# Fitting a minibinder to a MarR-type protein

How can a small protein cover an oily surface without stranding the charges beside it? Burying nonpolar side chains releases ordered water, but burying a charge without a partner costs energy. Both kinds of surface occur on our target, an HTH MarR-type domain-containing protein from Cellvibrionales.

The target sequence, possibly one domain of the protein: MARTNKRAKDNITEEAFQKLLDSPPPASLLPLTLNAFYWVDDSLQNLLKKNGWPNITRLQSQVLTCIDYGLIRTADIARHGGVSRQVVNRSVNELVNLGFLELTPDPDDKRAKVIEPTEEGKRIVLCALESLNEIEKVLAERIGADKLKLLRDILEMPRGAPLE

The starting 87-residue minibinder: SQEEKARRALNLLLYLYILYQREIEEDEDLDEEEAEEAAEELERVARQYWRALTRGDYDKAKKIAEKYKDSSKPYRHFARVVKHNLN

Folding the sequences together gives this model.
């Protein structure tokens, strides 16, 4: 199918929107998992704010997570995250300006830089991990520990490659 | 009930959010930076509704809808979902 700017801009016409408003789709896996993700992320941001940390964007959180996994180059972070190096570079620079990351010379290639967390960067990551544990504790209290364990077990099951 | 109406609104808002994010990703008139900025703004506004609806703060959801009722297409449609379902 040929892609055009007009077709992309017309995916949700006023007529199509009215049909969705009149006959909304049922809840399905995609909006349900998205809602759950943002509930957890909102809770995390609230807990980080309570501990005196600034708001961290979704992409900045993804970059910090990659660095915590040991990815130290923008190319590797971009590959892992499925985003361009330009987008990663912007987020890294924002995190440097926030004082969470620093760029240091690569000892094996003096023309390259590697990304390292600062002491503040390490502290926000530790606070985030502790906050995630508290979030799960509270969720277990609200919905039941057995249900939360079942949910985690299901989400950890292998799903195979995405459908083509 | 008001909770059922809010759940319907939330579900449709999430569905529309996904569709509009795909439109931004597929928009050939936007360069990568413009697309990322548009995607971030869409997320920021959508999250205001989700937070309000999830907390049961329906007055806040309606205030957000009033703010965006005359805005451009994705934001106008979010506002209409809230007004349609919470009235």
């Amino acid at each position: 199918m040929a892609r055009t700017n007009k077709r992309a801009k017309d995916n949700i016409t006023e007529e199509a929107f009215q049909k969705l408003l009149d006959s909304p789709p049922p809840a399905s896996l995609l909006p349900l998992t998205l809602n759950a993700f943002y509930w957890v992320d909102d809770s995390l941001q609230n807990l980080l704010k309570k501990n005196g940390w600034p708001n961290i964007t979704r992409l900045q959180s993804q970059v910090l997570t990659c660095i915590d996994y040991g990815l130290i180059r923008t190319a590797d972070i971009a590959r892992h995250g499925g985003v361009s190096r330009q987008v990663v570079n912007r987020s890294v620079n924002e995190l440097v300006n926030l004082g969470f990351l620093e760029l240091t010379p690569d000892p094996d290639d003096k023309r390259a830089k590697v990304i390292e967390p600062t002491e503040e960067g390490k502290r926000i990551v530790l606070c985030a991990l502790e906050s995630l544990n508290e979030i799960e504790k509270v969720l277990a209290e609200r919905i039941g520990a057995d249900k939360l364990k079942l949910l985690r077990d299901i989400l950890e099951m292998p799903r195979g490659a995405p459908l083509e | 009930s008001q909770e059922e109406k809010a759940r319907r609104a939330l579900n449709l808002l999430l569905y529309l959010y996904i569709l509009y994010q795909r439109e931004i990703e597929e928009d050939e008139d936007l360069d990568e930076e413009e697309a990322e900025e548009a995607a971030e703004e869409l997320e920021r506004v959508a999250r205001q509704y989700w937070r309000a609806l999830t907390r049961g703060d329906y007055d806040k959801a309606k205030k957000i809808a009033e703010k965006y009722k005359d805005s451009s297409k994705p934001y106008r449609h979010f506002a209409r979902v809230v007004k349609h379902n919470l009235n």

Every structure and outcome here comes from computation, and no affinity has been measured. Each variant is built on and compared with the reference, the best design so far. All substitutions are in the binder.

## 1. Positions 20, 33 and 36

Do Y20F, E33K and E36V strengthen or weaken the complex?

Prediction: They do neither, and the reference stays.

Binder F20 rests against target I12 as tyrosine did, so the hydroxyl seems dispensable here. The two helix 2 glutamates only grazed the target near R90. Their replacements offer little more: K33 finds no lasting partner, and V36 brushes target V87 and R90.

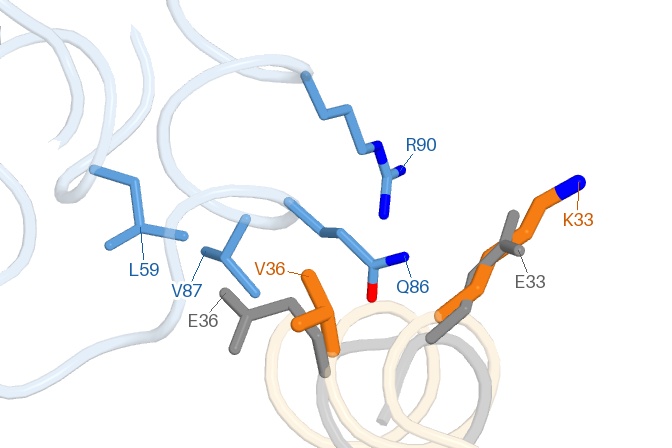
E36V and E33K near target L59, Q86, V87 and R90, with old side chains gray, new ones orange and target residues blue. Each close-up shows one of several predicted models, with close polar atoms joined by dashes; the text counts only contacts that most of the models share.

## 2. Positions 18, 19 and 28

Are I18L, L19M and E28L worth making?

Prediction: Probably not; binding falls sharply.

In helix 1, binder I18 lay against target L30, P31 and L34, and L19 against target I12, while loop residue E28 was free. The variant cannot be placed reliably on the target. Even conservative swaps may upset a close fit, but we cannot tell which substitution is responsible.

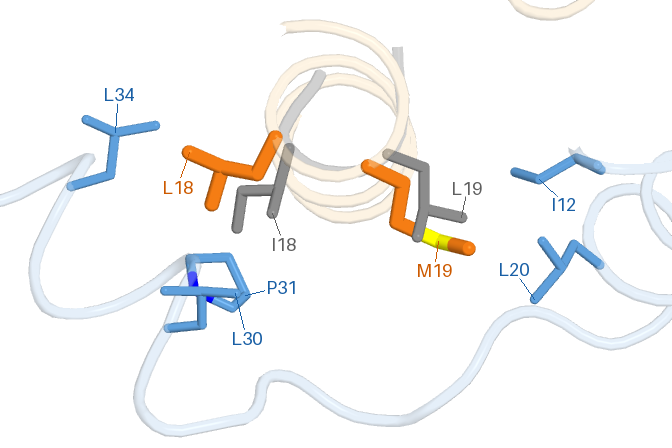
I18L and L19M with target I12, L20, L30, P31 and L34.

## 3. Positions 14 and 43

Would the L14I, E43Q variant bind less well than the reference?

Prediction: Yes, less well.

Binder I14 keeps leucine's contacts with target P31, L34 and N35. In helix 2, Q43 still hydrogen-bonds to target Y38, but its neutral amide cannot keep the salt bridge to target R58. Binder Y17 also loses its hydrogen bond to that tyrosine. These polar losses may explain the decline.

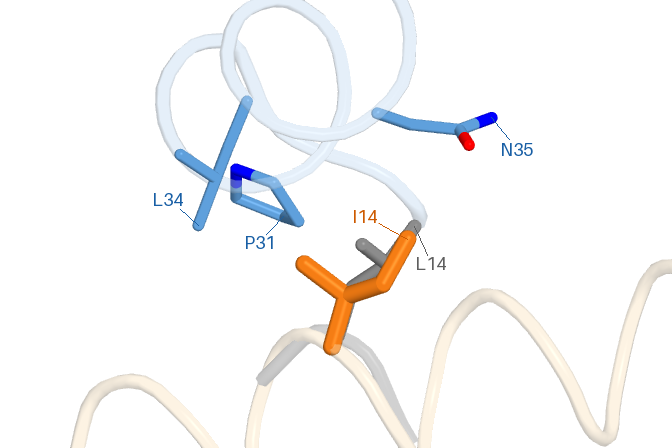
L14I beside target P31, L34 and N35.

## 4. Positions 16, 26 and 36

Can a variant with L16N, E26R and E36G out-bind the reference?

Prediction: No, it falls short.

Binder N16 still meets target F17, but a polar amide is a poorer companion for an aromatic ring than leucine. Position 26 stays disengaged, and G36 gives up a faint contact while probably loosening helix 2. Binder W50 gains contacts with target N35 and W39, evidently without compensating.

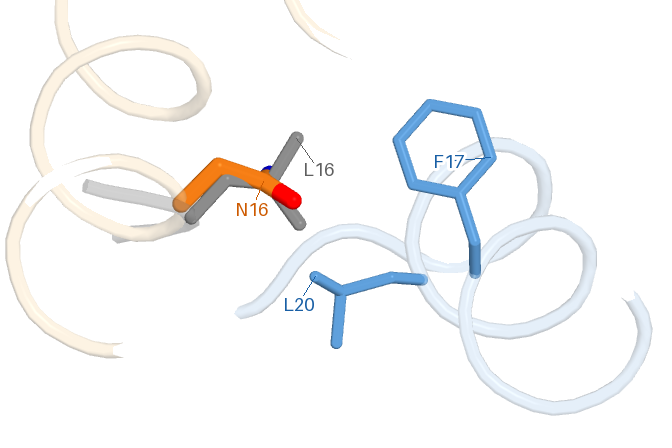
L16N beside target F17 and L20.

## 5. Positions 12, 20 and 33

Do L12A, Y20D and E33S tighten or loosen the complex?

Prediction: They loosen it greatly.

No dependable binding arrangement emerges. Binder L12 had covered target L20, L21 and P24, and Y20 had covered target I12. Alanine offers less nonpolar surface and aspartate brings charge to an oily spot, so either could be costly. Binder E33 had hardly been involved.

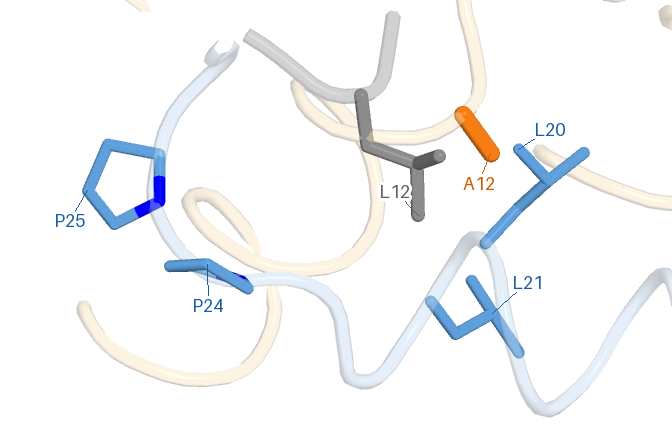
L12A with target L20, L21, P24 and P25.

## 6. Positions 11 and 51

Is the pair N11S and R51H worth adopting?

Prediction: Probably not; a large loss of binding is expected.

Binder N11 hydrogen-bonded to the backbone of target P25 and leaned on A27; serine only skims the surface. In helix 2, binder R51 formed a salt bridge with target D42, which the shorter, mostly neutral histidine scarcely reaches. Both replacements appear to lack reach.

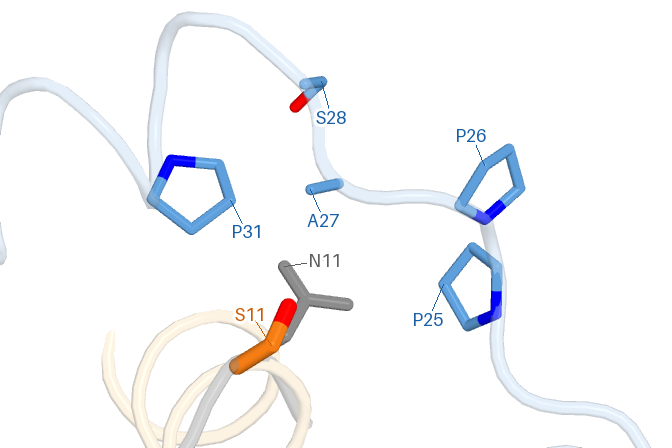
N11S beside target P25, P26, A27, S28 and P31.

## 7. Positions 15 and 50

Would Y15L with W50H bind less well than the reference?

Prediction: No, it would bind better, and it becomes the reference.

Binder L15 keeps target P25 but releases L20. Binder W50 touched only target Y38, whereas H50 nestles among N35, Y38 and W39 and hydrogen-bonds to both the side chain and backbone of N35. A compact polar ring plausibly suits this spot, though the two substitutions share the credit.

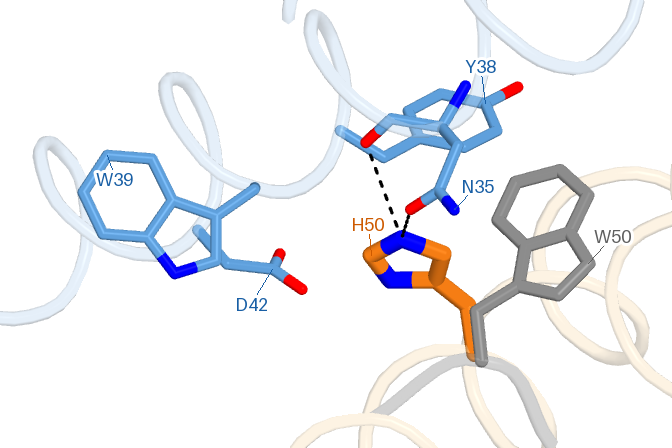
W50H among target N35, Y38, W39 and D42.

## 8. Positions 29, 40 and 43

Can D29H, E40P and E43D together outdo the reference?

Prediction: No, they fall far short.

Binder positions 29 and 40 have no stable target contact before or after, but proline lacks a backbone NH and may distort helix 2. The shorter D43 keeps its hydrogen bond to target Y38 without packing against it, and the bond from binder Y17 to that residue disappears.

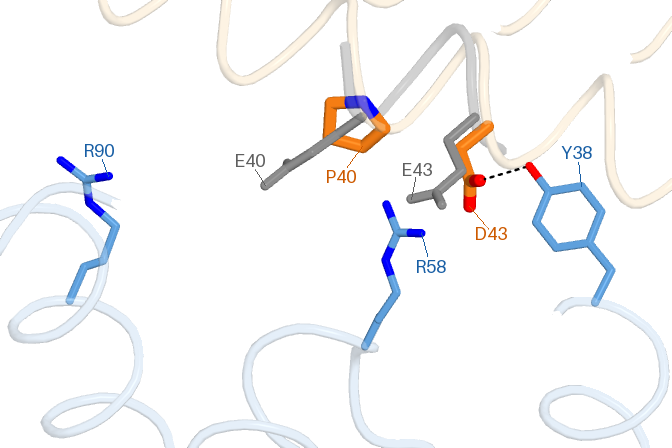
E43D and E40P with target Y38, R58 and R90.

## 9. Positions 19, 50 and 80

Do L19P, H50W and R80K strengthen or weaken the complex?

Prediction: They weaken it.

Restoring tryptophan at binder position 50 forfeits the hydrogen bonds to target N35. Binder P19 still touches target I12 but may strain helix 1, where Y17 loses its hold on target L34 and Y38. In helix 4, K80 adds contact with target L21 and drops the salt bridge to E14.

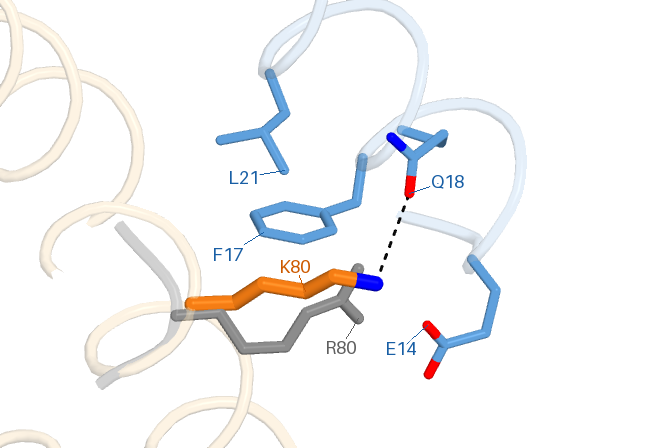
R80K near target E14, F17, Q18 and L21.

## 10. Positions 12, 20 and 47

Would L12V, Y20I and R47L be worthwhile?

Prediction: Probably not; binding drops steeply.

Binder V12 retains target L20 but no longer reaches L21. Binder I20 lets go of target I12, as do binder L19 and K73. Binder L47 still lies on target Y38 but cannot replace arginine's salt bridges to D41 and D42. Being nonpolar is apparently no substitute for length or charge.

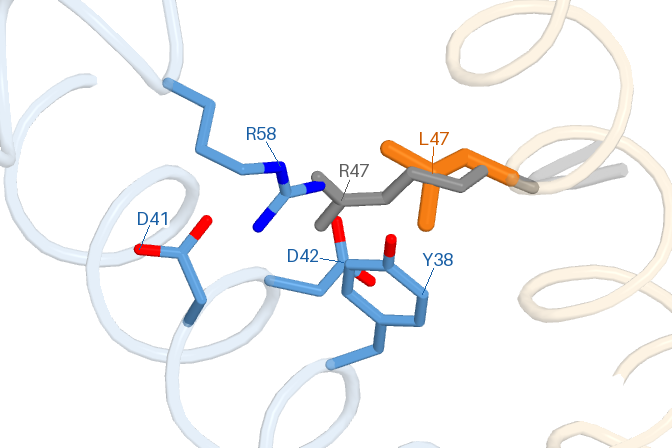
R47L near target Y38, D41, D42 and R58.

## 11. Positions 43, 47 and 73

Would the E43K, R47N, K73Y variant bind less well than the reference?

Prediction: Yes, much less well.

The model finds no trustworthy placement, so we can reason only from the old contacts. Binder position 43 turns positive near target R58, and position 47 loses the charge that paired with target D41 and D42. Tyrosine also replaces the loop lysine that hydrogen-bonded to the backbone of target I12.

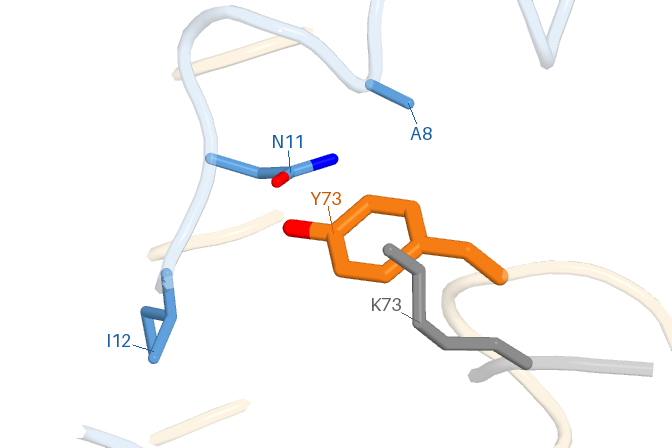
K73Y with target A8, N11 and I12.

## 12. Positions 40, 50 and 84

Can E40Q, H50T and H84M beat the reference?

Prediction: No, binding is weaker.

Binder Q40 stays clear of the target, and M84 meets target L21 as histidine did. The visible loss is at binder T50, which no longer engages target N35, Y38 or W39. Threonine can form hydrogen bonds but is probably too short to make these.

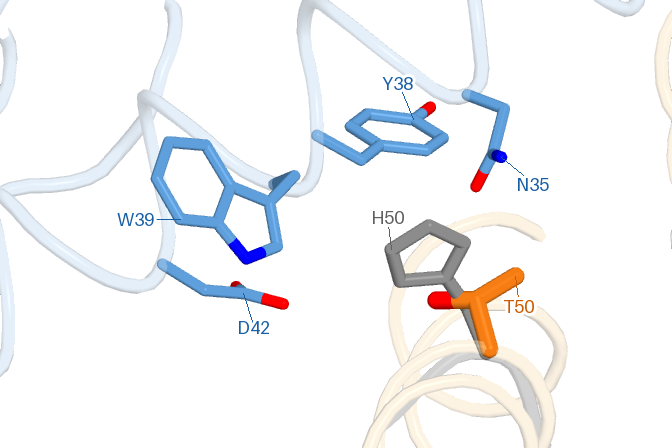
H50T near target N35, Y38, W39 and D42.

## 13. Positions 12, 26 and 32

Do L12M, E26V and E32R help or hurt binding?

Prediction: They hurt it badly.

Binder M12 adds target P24 to its contacts with L20 and L21. However, binder V26 abandons target K9, which E26 had come to touch in this reference. Binder R32 loses the hydrogen bond to target S84 and brings positive charge toward an arginine-bearing region. These losses may outweigh the extra packing.

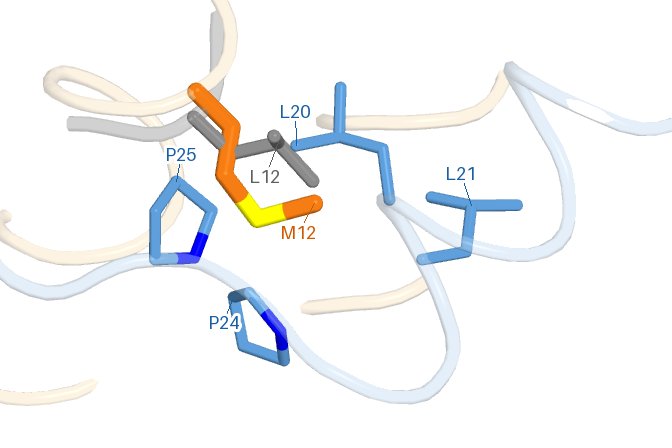
L12M beside target L20, L21, P24 and P25.

## 14. Positions 14 and 29

Are L14Q and D29L worth a place in the binder?

Prediction: Probably not; binding is far weaker.

Binder Q14 keeps leucine's neighbors, target P31, L34, N35 and Y38, and even hydrogen-bonds to N35, while binder H50 loses one of its bonds there. Burying an amide among mostly nonpolar groups may cost more than a new bond repays. Loop position 29 remains off the interface.

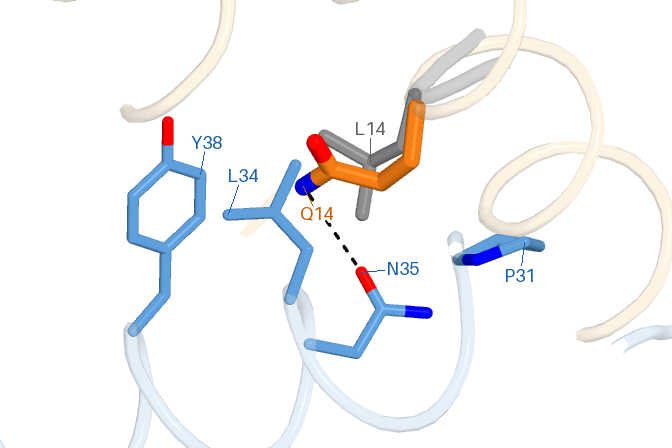
L14Q among target P31, L34, N35 and Y38.

## 15. Positions 18, 33 and 36

Would I18Y, E33L and E36H leave binding weaker than in the reference?

Prediction: No, stronger, and this variant is the new reference.

Binder Y18 keeps target L30 but loses L34. The previously idle position 33 now lays leucine against target Q86 and R90, and binder H36 trades a salt bridge with R90 for contact with target V87. Broader packing by helix 2 may explain the gain, though no substitution is tested alone.

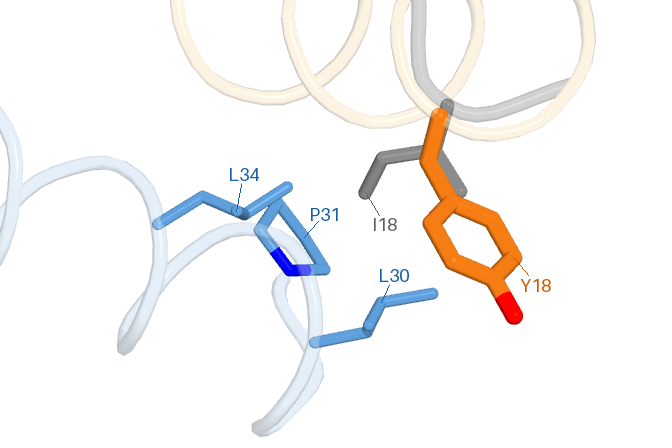
I18Y beside target L30, P31 and L34.

## 16. Positions 11, 20 and 51

Can N11V, Y20F and R51Q out-bind the reference?

Prediction: No, they trail it by a wide margin.

Binder V11 adds target P31 to its contact with A27, but F20 slips off target I12, unlike in variant 1. Binder Q51 reduces the salt bridge with target D42 to a hydrogen bond, and binder R76 and H77 lose their polar links to target E14. Weaker electrostatics may contribute.

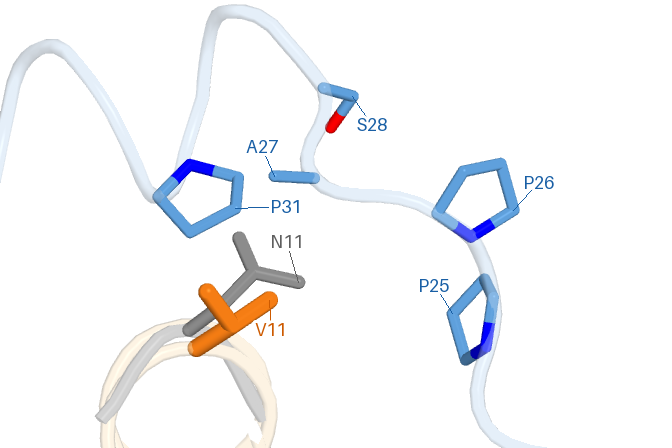
N11V beside target P25, P26, A27, S28 and P31.

## 17. Positions 32, 37 and 80

Do E32D, E37D and R80T strengthen or weaken the complex?

Prediction: They strengthen it, and all three are kept.

Binder D32 keeps the hydrogen bond to target S84 and now packs against it, D37 preserves the salt bridge to target R90, and H36 gains target L59. Shorter acids may let helix 2 sit closer. Yet binder T80 retains only target F17, losing polar links to E14 and Q18, so the contacts explain the gain only partly.

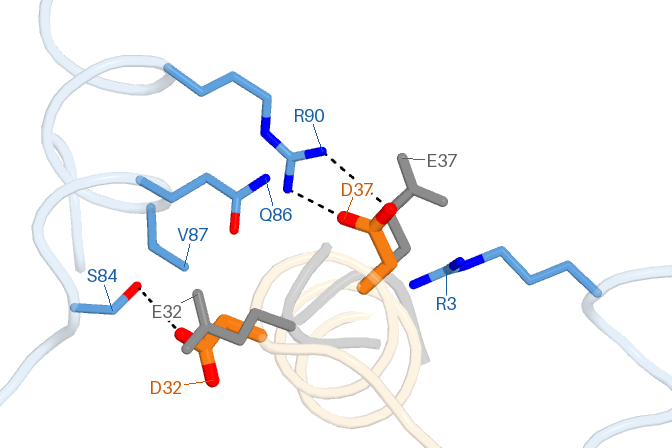
E32D and E37D with target R3, S84, Q86, V87 and R90.

## What does this target want?

Variant 17 is the best design overall and is predicted to bind far better than the start. It carries Y15L, I18Y, E32D, E33L, E36H, E37D, W50H and R80T.

Its sequence: SQEEKARRALNLLLLLYYLYQREIEEDEDLDDLEAHDAAEELERVARQYHRALTRGDYDKAKKIAEKYKDSSKPYRHFATVVKHNLN

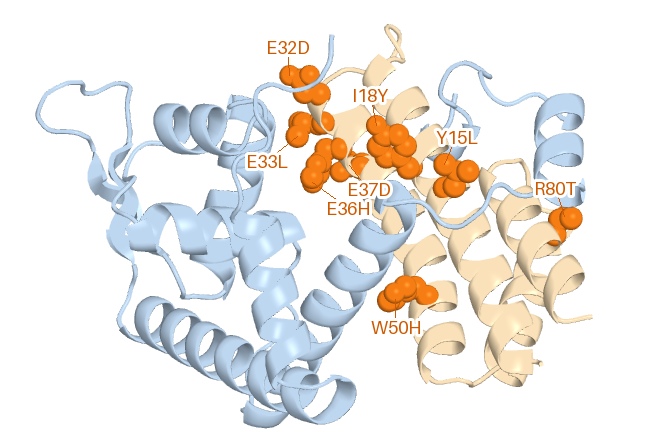
The final complex, with the target pale blue, the binder pale orange and side chains that differ from the start shown as orange spheres.

Because substitutions came in groups, each preference is an inference. Along binder helix 1, the predictions favor substantial nonpolar side chains: L12 on target L20 and L21, L14 on P31 and L34, L16 on F17, and L19 and Y20 on I12. Helix 4 adds cover over target F17 and L21, with binder R76 and H77 meeting target E14.

Along helix 2, they favor matched polar groups: binder E43 by target Y38 and R58, R47 and R51 facing the target's D41 and D42, and histidine at 50 bonding to target N35. Nearer the start of that helix, binder L33 and H36 pack around target V87, flanked by short acids at 32 and 37 for target S84 and R90.

The predictions disfavor shrinking the nonpolar anchors at 12 and 20, polar replacements at 14 and 16, removing the charges at 43, 47 and 51, and proline or glycine within the binding helices.